Side-chain replacements in a minibinder against a DUF4177 domain-containing protein

The starting design is a helical minibinder of 73 residues, and modelling finds no reliable position for it on its target, a DUF4177 domain-containing protein from Chloroflexota. All structures and binding changes described here are computed, and none is confirmed by measurement.

Target sequence: MARQELELAKDLINEKQYDKARMLLMKVKEDPTAQKWLEKLDELSPVKVEKATTDERSDGDSSAWQYAALEVKRAYGIQYKVNGESKQDWKDQPIYYALNQLGRDGWEMISMESINEFSVYILKRPGAAAVKKIDVWDQ

Starting design: NERERERELERVARALMRLRRLRRQYRDDPDLVEIIKLVIEFIAREYGIDADLVLDENANYDELMAALRRAAQ

This is the structural model for those sequences.
């Protein structure tokens, strides 16, 4: 029964507490009225979950960078690895394709070494430390 | 051919020296130090030399070149 949640969400919307209203409506998202209100909230106040800020940290957070290595090897086509993991989807694509894909995920190149048929890029982005460190580096 | 191979080894040695300097520059960031170490190890493996020559800073440029020449034979 979703009446209580709907009434509270209505009050929250009237008070312009859209984030709280959205969370409450998600609890009863199977209700048709809740779905309609969630749709309207998305128009009025789009969800910002995917908009993480980049490089706008206080002085105390400068050490919270994430790092990656992009390895490029030109043997039997062009092969890419990110942190030791093969990127089969990028096989034979030009380097700007791979760099643009990483750039869309927030990666910025800080160093590059190009040695004949292979190249290595070191990249950084702001964020929480140690994403997927365990499964990549133990190999 | 022989001159071109020598220039390739020179590029490798200079890249390793730059990576060593970069690793030292960021020594207070253990995650970045580990990534640079991995890059150094990858390059050393591709050219058949001991990565510890770079990581332990035991070899200067000329010693790296000597190791690279030996591995290329």
């Amino acid at each position: 029964m979703a009446r209580q949640e709907l009434e509270l969400a209505k009050d929250l919307i009237n008070e312009k507490q859209y984030d709280k209203a959205r969370m409450l409506l998600m609890k009863v998202k199977e209700d048709p009225t809740a779905q309609k209100w969630l749709e309207k909230l998305d128009e009025l106040s789009p969800v910002k979950v995917e908009k993480a800020t980049t490089d706008e940290r206080s002085d105390g957070d400068s050490s919270a960078w994430q790092y990656a290595a992009l390895e490029v090897k030109r043997a039997y086509g062009i092969q890419y690895k990110v942190n030791g993991e093969s990127k089969q989807d990028w096989k034979d694509q030009p380097i700007y394709y791979a760099l643009n894909q990483l750039g869309r995920d927030g990666w910025e190149m800080i160093s590059m070494e190009s040695i004949n048929e292979f190249s290595v890029y070191i990249l950084k982005r702001p964020g929480a430390a140690a994403v997927k460190k365990i499964d990549v580096w133990d190999q | 051919n022989e001159r071109e191979r020598e220039r390739e080894l020179e590029r490798v040695a200079r890249a390793l020296m730059r990576l060593r300097r970069l690793r030292r520059q960021y020594r207070d960031d253990p995650d970045l130090v580990e990534i640079i170490k991995l890059v150094i190890e990858f390059i050393a493996r591709e050219y058949g030399i001991d990565a510890d020559l770079v990581l332990d800073e035991n070899a200067n440029y000329d010693e790296l070149m000597a190791a690279l020449r030996r591995a290329a034979q």

Every replacement is made in the binder. Each candidate is built on, and compared with, the running best, which at first is the starting design.

Candidate 1. Threonine goes in place of Ile35 in helix 2, which has no assignable contacts while the binder's position is unsettled. The predicted binding outcome is a gain, and this becomes the running best. The binder now docks, with Thr35 against target Tyr67 and Ala68. A smaller, partly polar side chain probably fits this strand better.

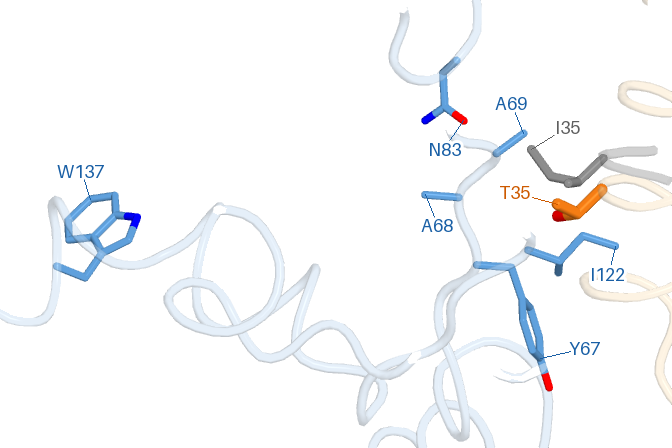
Threonine in place of Ile35 near target Tyr67, Ala68 and Ala69, with the old side chain gray, the new one orange and target residues blue. In every panel, a dashed line is a polar contact in that particular model; the discussion ignores those that don't recur across predictions.

Candidate 2. Isoleucine goes in place of Leu22, a helix 1 residue that only grazes target Ser111 and Ile122. Following this replacement, the binder is predicted to bind less tightly, and Leu22 stays. The docking becomes uncertain. So light a contact explains little, but isoleucine branches close to the backbone and may suit the helix less well.

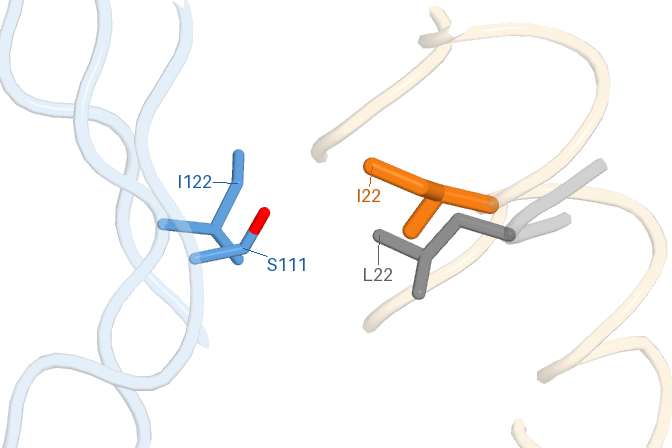
Isoleucine in place of Leu22, with target Ser111 and Ile122.

Candidate 3. Arginine goes in place of Leu22, at the edge of target Ser111 and Ile122, and glutamate in place of Ile43, which rests on target Ile115 and Phe118 from helix 2. The model suggests this binder should bind far less avidly than the running best, so both are dropped. No dependable placement remains. Putting charge against nonpolar surface is probably costly, although the two effects cannot be separated.

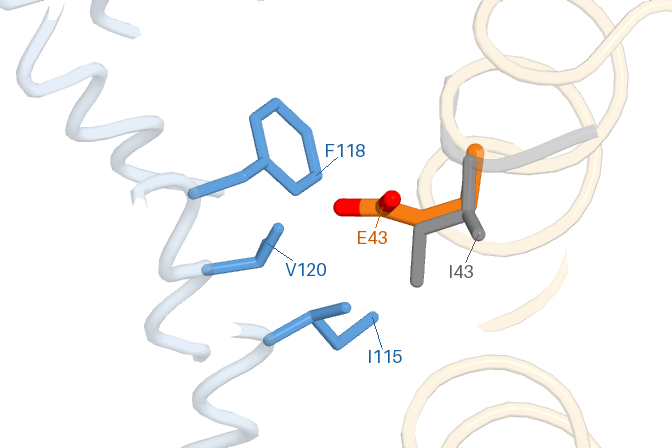
Glutamate in place of Ile43, overlaid on the earlier design's pose, with target Ile115, Phe118 and Val120.

Candidate 4. Leucine goes in place of Glu8, which lies in helix 1 against the target's loop residue Asn116. In the prediction, the binder outperforms the running best and succeeds it. Leu8 still meets Asn116, while binder Phe42 gains target Gly84 and binder Ile43 loses target Ile115. Leucine plausibly covers this loop without the cost of drawing a charged group out of water.

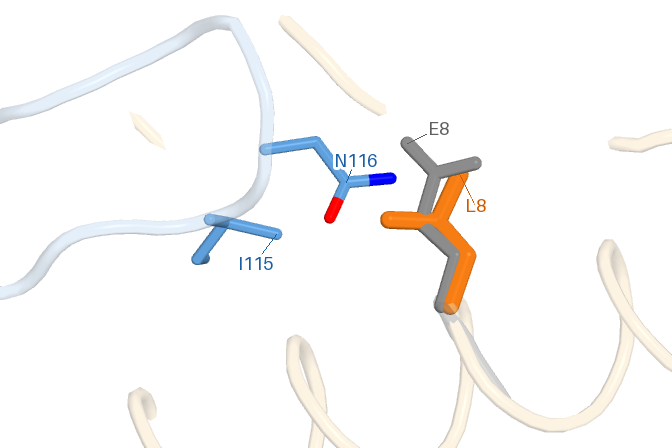
Leucine in place of Glu8, the old binder overlaid on the new pose, with target Ile115 and Asn116.

Candidate 5. Leucine goes in place of Arg18, the helix 1 residue that forms a salt bridge with target Glu113. The computed binding outcome is a large loss, and Arg18 is retained. The binder no longer settles in a clear position. Leucine cannot pair with a carboxylate, so the missing salt bridge is a likely contributor.

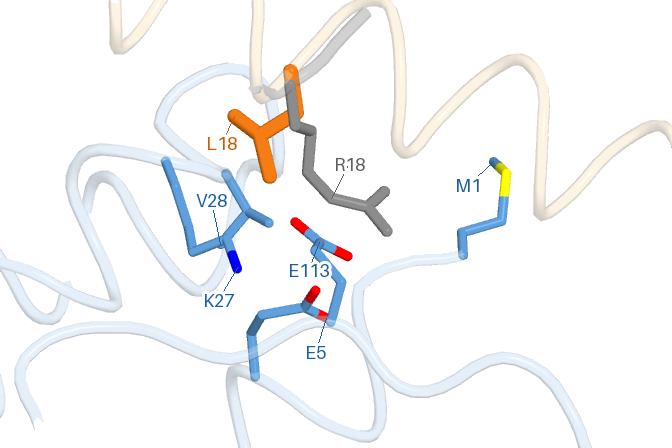
Leucine in place of Arg18, overlaid on the earlier design's pose, with target Glu113 among the residues drawn.

Candidate 6. Lysine goes in place of Arg11, which hydrogen-bonds to target Asn116 from helix 1. With this replacement the binder is expected to bind more tightly, and it becomes the running best. Lys11 keeps both the positive charge and the hydrogen bond, so the contacts do not account for the gain.

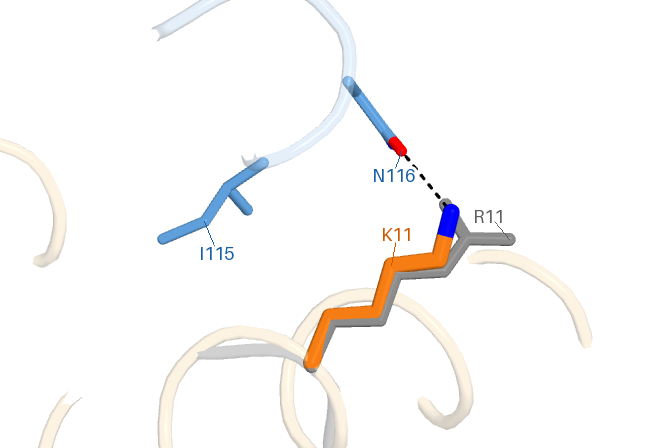
Lysine in place of Arg11, the old binder overlaid on the new pose, with target Ile115 and Asn116.

Candidate 7. Phenylalanine goes in place of Leu32, which leans on target Tyr67 early in helix 2. By prediction, this binder should bind much less avidly than the running best, and it is set aside. Phe32 still touches Tyr67, but binder Ile36 picks up target Ile122 while binder Ile43 leaves target Val120. The bulkier ring may shift how the helix lies on the strands.

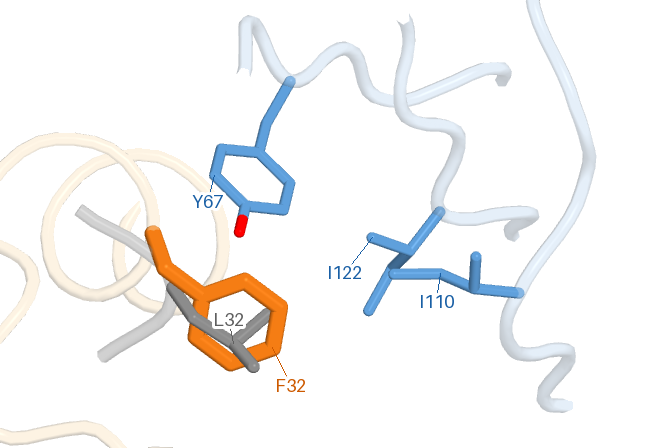
Phenylalanine in place of Leu32, with target Tyr67, Ile110 and Ile122.

Candidate 8. Leucine goes in place of Thr35, which sits against target Tyr67 and Ala68. As modelled, the binder falls far short of the running best, and Thr35 stays. Its placement is uncertain, as it is with isoleucine here. Both are larger than threonine and lack its hydroxyl, so either size or polarity could decide the matter.

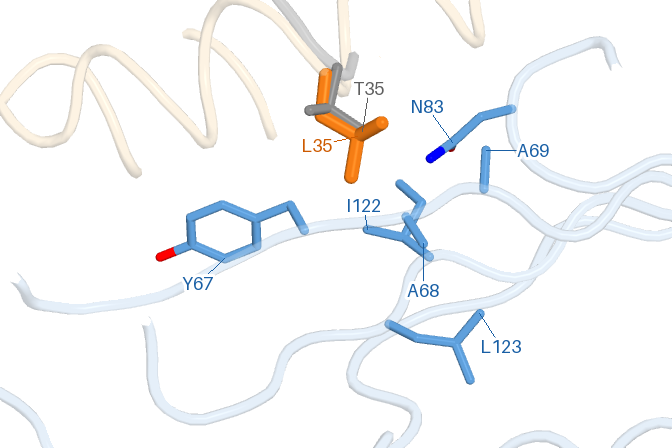
Leucine in place of Thr35, with target Tyr67, Ala68, Ala69 and Asn83.

Candidate 9. Valine goes in place of Phe42, which spans target Ala69, Glu71 and Gly84 from helix 2. The predicted binding outcome is about even, and the running best is unchanged. Val42 touches target Glu71 and Phe118, and binder Thr35 loses target Ala68. The aromatic ring appears dispensable, perhaps because a smaller nonpolar group finds comparable packing.

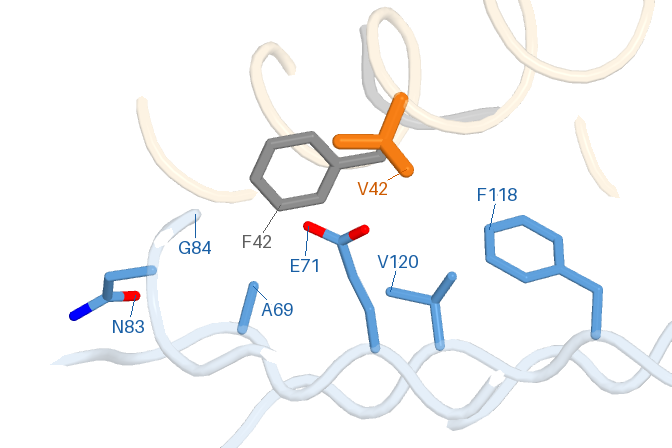
Valine in place of Phe42, with target Ala69, Glu71, Gly84 and Phe118.

Candidate 10. Tyrosine goes in place of both Arg18, the salt-bridge partner of target Glu113, and Asp29, a loop residue that lies against target Tyr67 and hydrogen-bonds to it. Following these replacements, the binder is predicted to bind far less tightly, and neither is kept. No trustworthy docking emerges. Removing the charge at position 18 may be enough, given candidate 5, which leaves the effect of Tyr29 unknown.

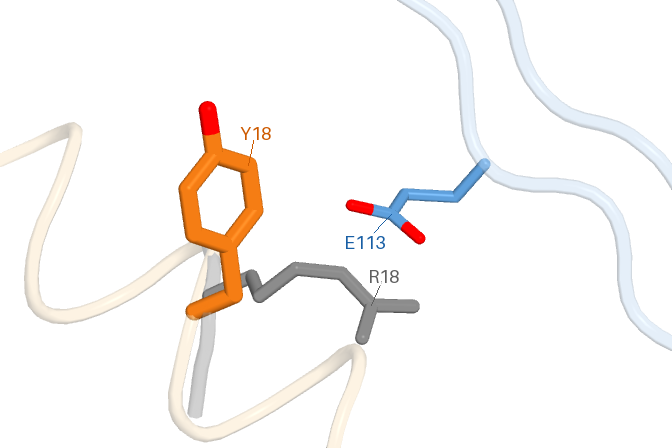
Tyrosine in place of Arg18, overlaid on the earlier design's pose, with target Glu113.

Candidate 11. Two replacements fall in helix 2. Alanine goes in place of Glu46, which packs against target Lys73 and Phe118 and forms a salt bridge with that lysine, and histidine in place of Tyr47, which touches target Ile115. The binder should, by computation, bind much less avidly than the running best, and it is discarded. Its position is unresolved. Alanine lacks glutamate's reach and histidine is more polar than tyrosine, so either may weaken the cover over this nonpolar patch.

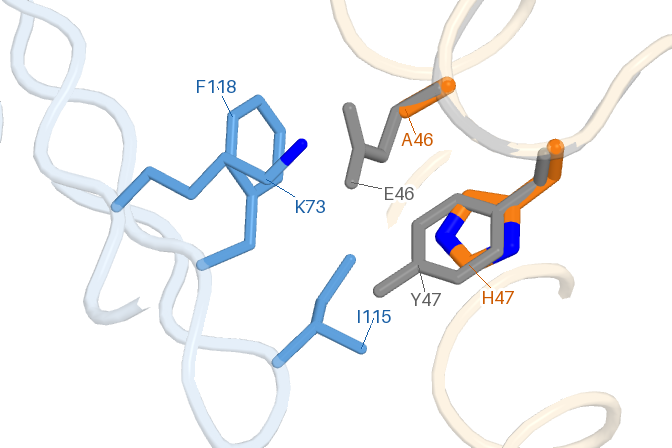
Alanine in place of Glu46 and histidine in place of Tyr47, overlaid on the earlier design's pose, with target Lys73, Ile115 and Phe118.

Candidate 12. Alanine goes in place of Val39, which faces target Val120 and Ile122 from helix 2, and glutamine in place of Glu46, the partner of target Lys73 and Phe118. The binder is predicted to outperform the running best, and both replacements are carried forward. Ala39 keeps the same neighbors, while Gln46 holds Phe118 but gives up the salt bridge. Binder Ile36 gains target Ile122, binder Phe42 and Tyr47 gain target Phe118, and Phe42 leaves target Gly84. The smaller alanine may let the helix settle closer, though neither replacement is tested alone.

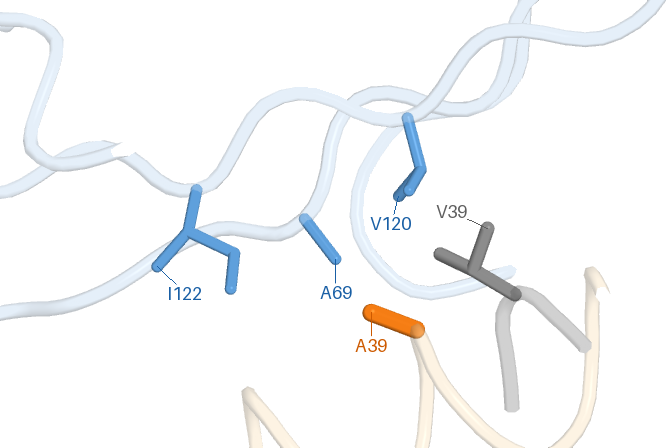
Alanine in place of Val39, with target Ala69, Val120 and Ile122.

Candidate 13. Lysine goes in place of Arg18, which pairs with target Glu113, and leucine in place of Pro30, which starts helix 2 and makes no lasting target contact. The computed binding outcome is a large loss, and the running best stands. Lys18 preserves the salt bridge and packs against Glu113, and Leu30 stays clear of the target, so the contacts offer no explanation. Arginine's broader charged group may matter, or proline may help shape the start of the helix.

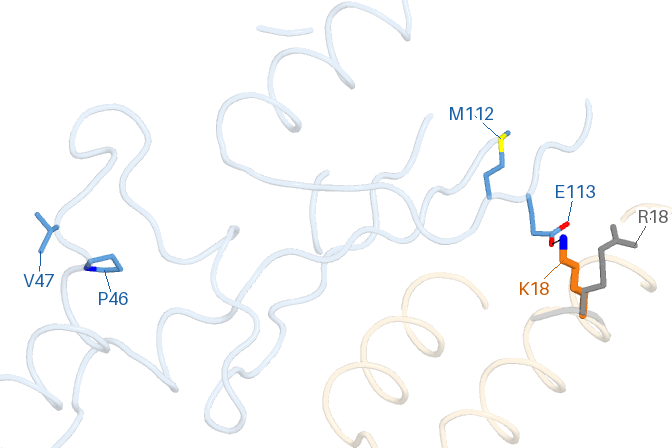
Lysine in place of Arg18, with target Met112 and Glu113.

Candidate 14. Alanine goes in place of Val12, which meets target Ile115 from helix 1, and methionine in place of Tyr47, now against target Phe118. Following these replacements, the binder is expected to bind more tightly, and it takes over as the running best. Both new residues keep those partners. Binder Leu8 gains packing with target Ile115 and Asn116, and binder Lys11 shows its hydrogen bond to Asn116 again. Alanine may let helix 1 approach the loop and flexible methionine may adapt to the ring, but the credit cannot be divided.

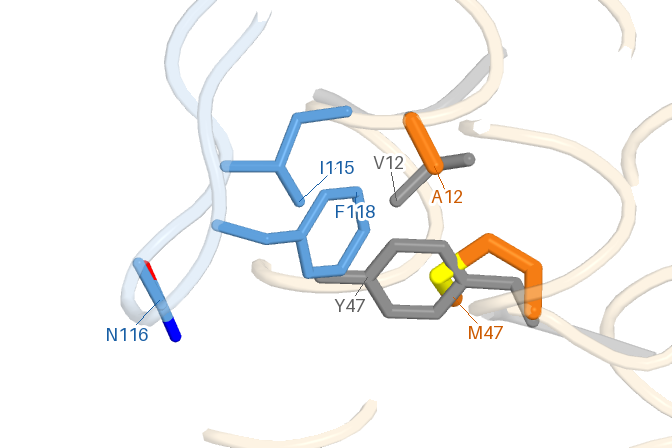
Methionine in place of Tyr47 and alanine in place of Val12, with target Ile115, Asn116 and Phe118.

Candidate 15. Proline goes in place of Glu57, a loop residue with no persistent target contact. The binder should bind about as avidly as the running best in the model, and the replacement is not adopted. Pro57 also stays away from the target, which probably explains the tolerance.

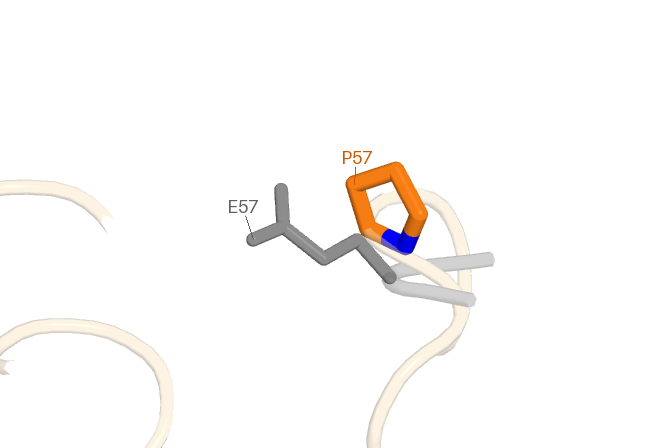
Proline in place of Glu57, the old binder overlaid on the new pose, with no target residue near enough to draw.

Candidate 16. Proline goes in place of Ala51 and isoleucine in place of Leu55, both in helix 3 and without stable target contacts. The binder is predicted to perform much like the running best, which is retained. Neither new residue engages the target, consistent with this helix lying outside the interface.

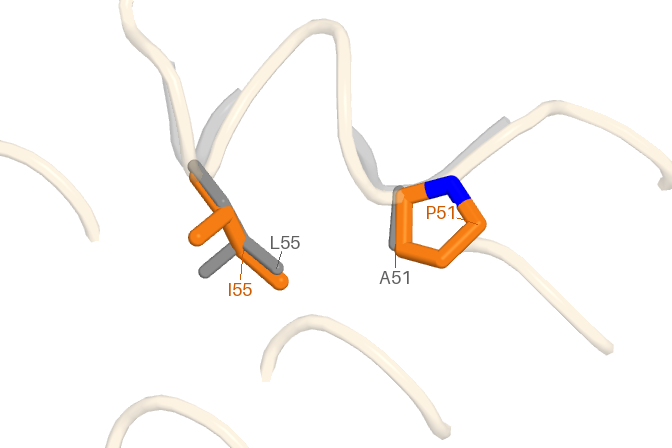
Proline in place of Ala51 and isoleucine in place of Leu55, with no target residue near enough to draw.

The overall best is candidate 14, which carries Leu8, Lys11, Ala12, Thr35, Ala39, Gln46 and Met47. It is predicted to bind far better than the starting design, and its modelled interface is well defined.

Final design: NERERERLLEKAARALMRLRRLRRQYRDDPDLVETIKLAIEFIARQMGIDADLVLDENANYDELMAALRRAAQ

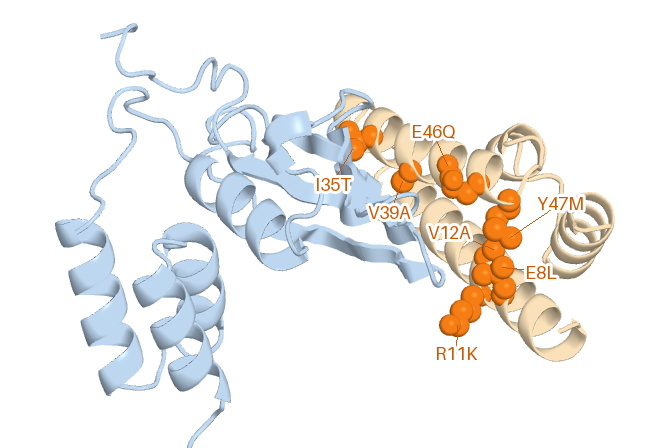
The final complex, with the target pale blue, the binder pale orange and side chains that differ from the start as orange spheres.

The predictions favor a binder that lays two helices across the target's strands. In helix 1, Leu8, Ala12 and Ala15 cover target Ile115, and Lys11 hydrogen-bonds to target Asn116. Arg18 forms the salt bridge with target Glu113, with Ala15 and Leu19 packed alongside. Arginine is the safest choice there, since every candidate that replaces it fares far worse, although only leucine is tested alone.

Around target Tyr67, the favored arrangement is a hydrogen bond from binder Asp29 and packing from Asp31, Leu32 and the small, polar Thr35. Further along helix 2, the nonpolar Ile36, Ala39, Phe42, Ile43 and Met47 together cover target Ile115, Phe118, Val120 and Ile122, with valine tolerated at position 42. Gln46 rests on Phe118 and, in the final model, hydrogen-bonds to target Lys73, so a long polar side chain appears to serve there without a charge.

The predictions argue against phenylalanine at binder position 32, leucine or isoleucine at 35, isoleucine at 22, and uncharged residues at 18. They also disfavor charges at 22 and 43 together, and alanine at 46 combined with histidine at 47. The replacements tried in helix 3 and the loop after it make little predicted difference.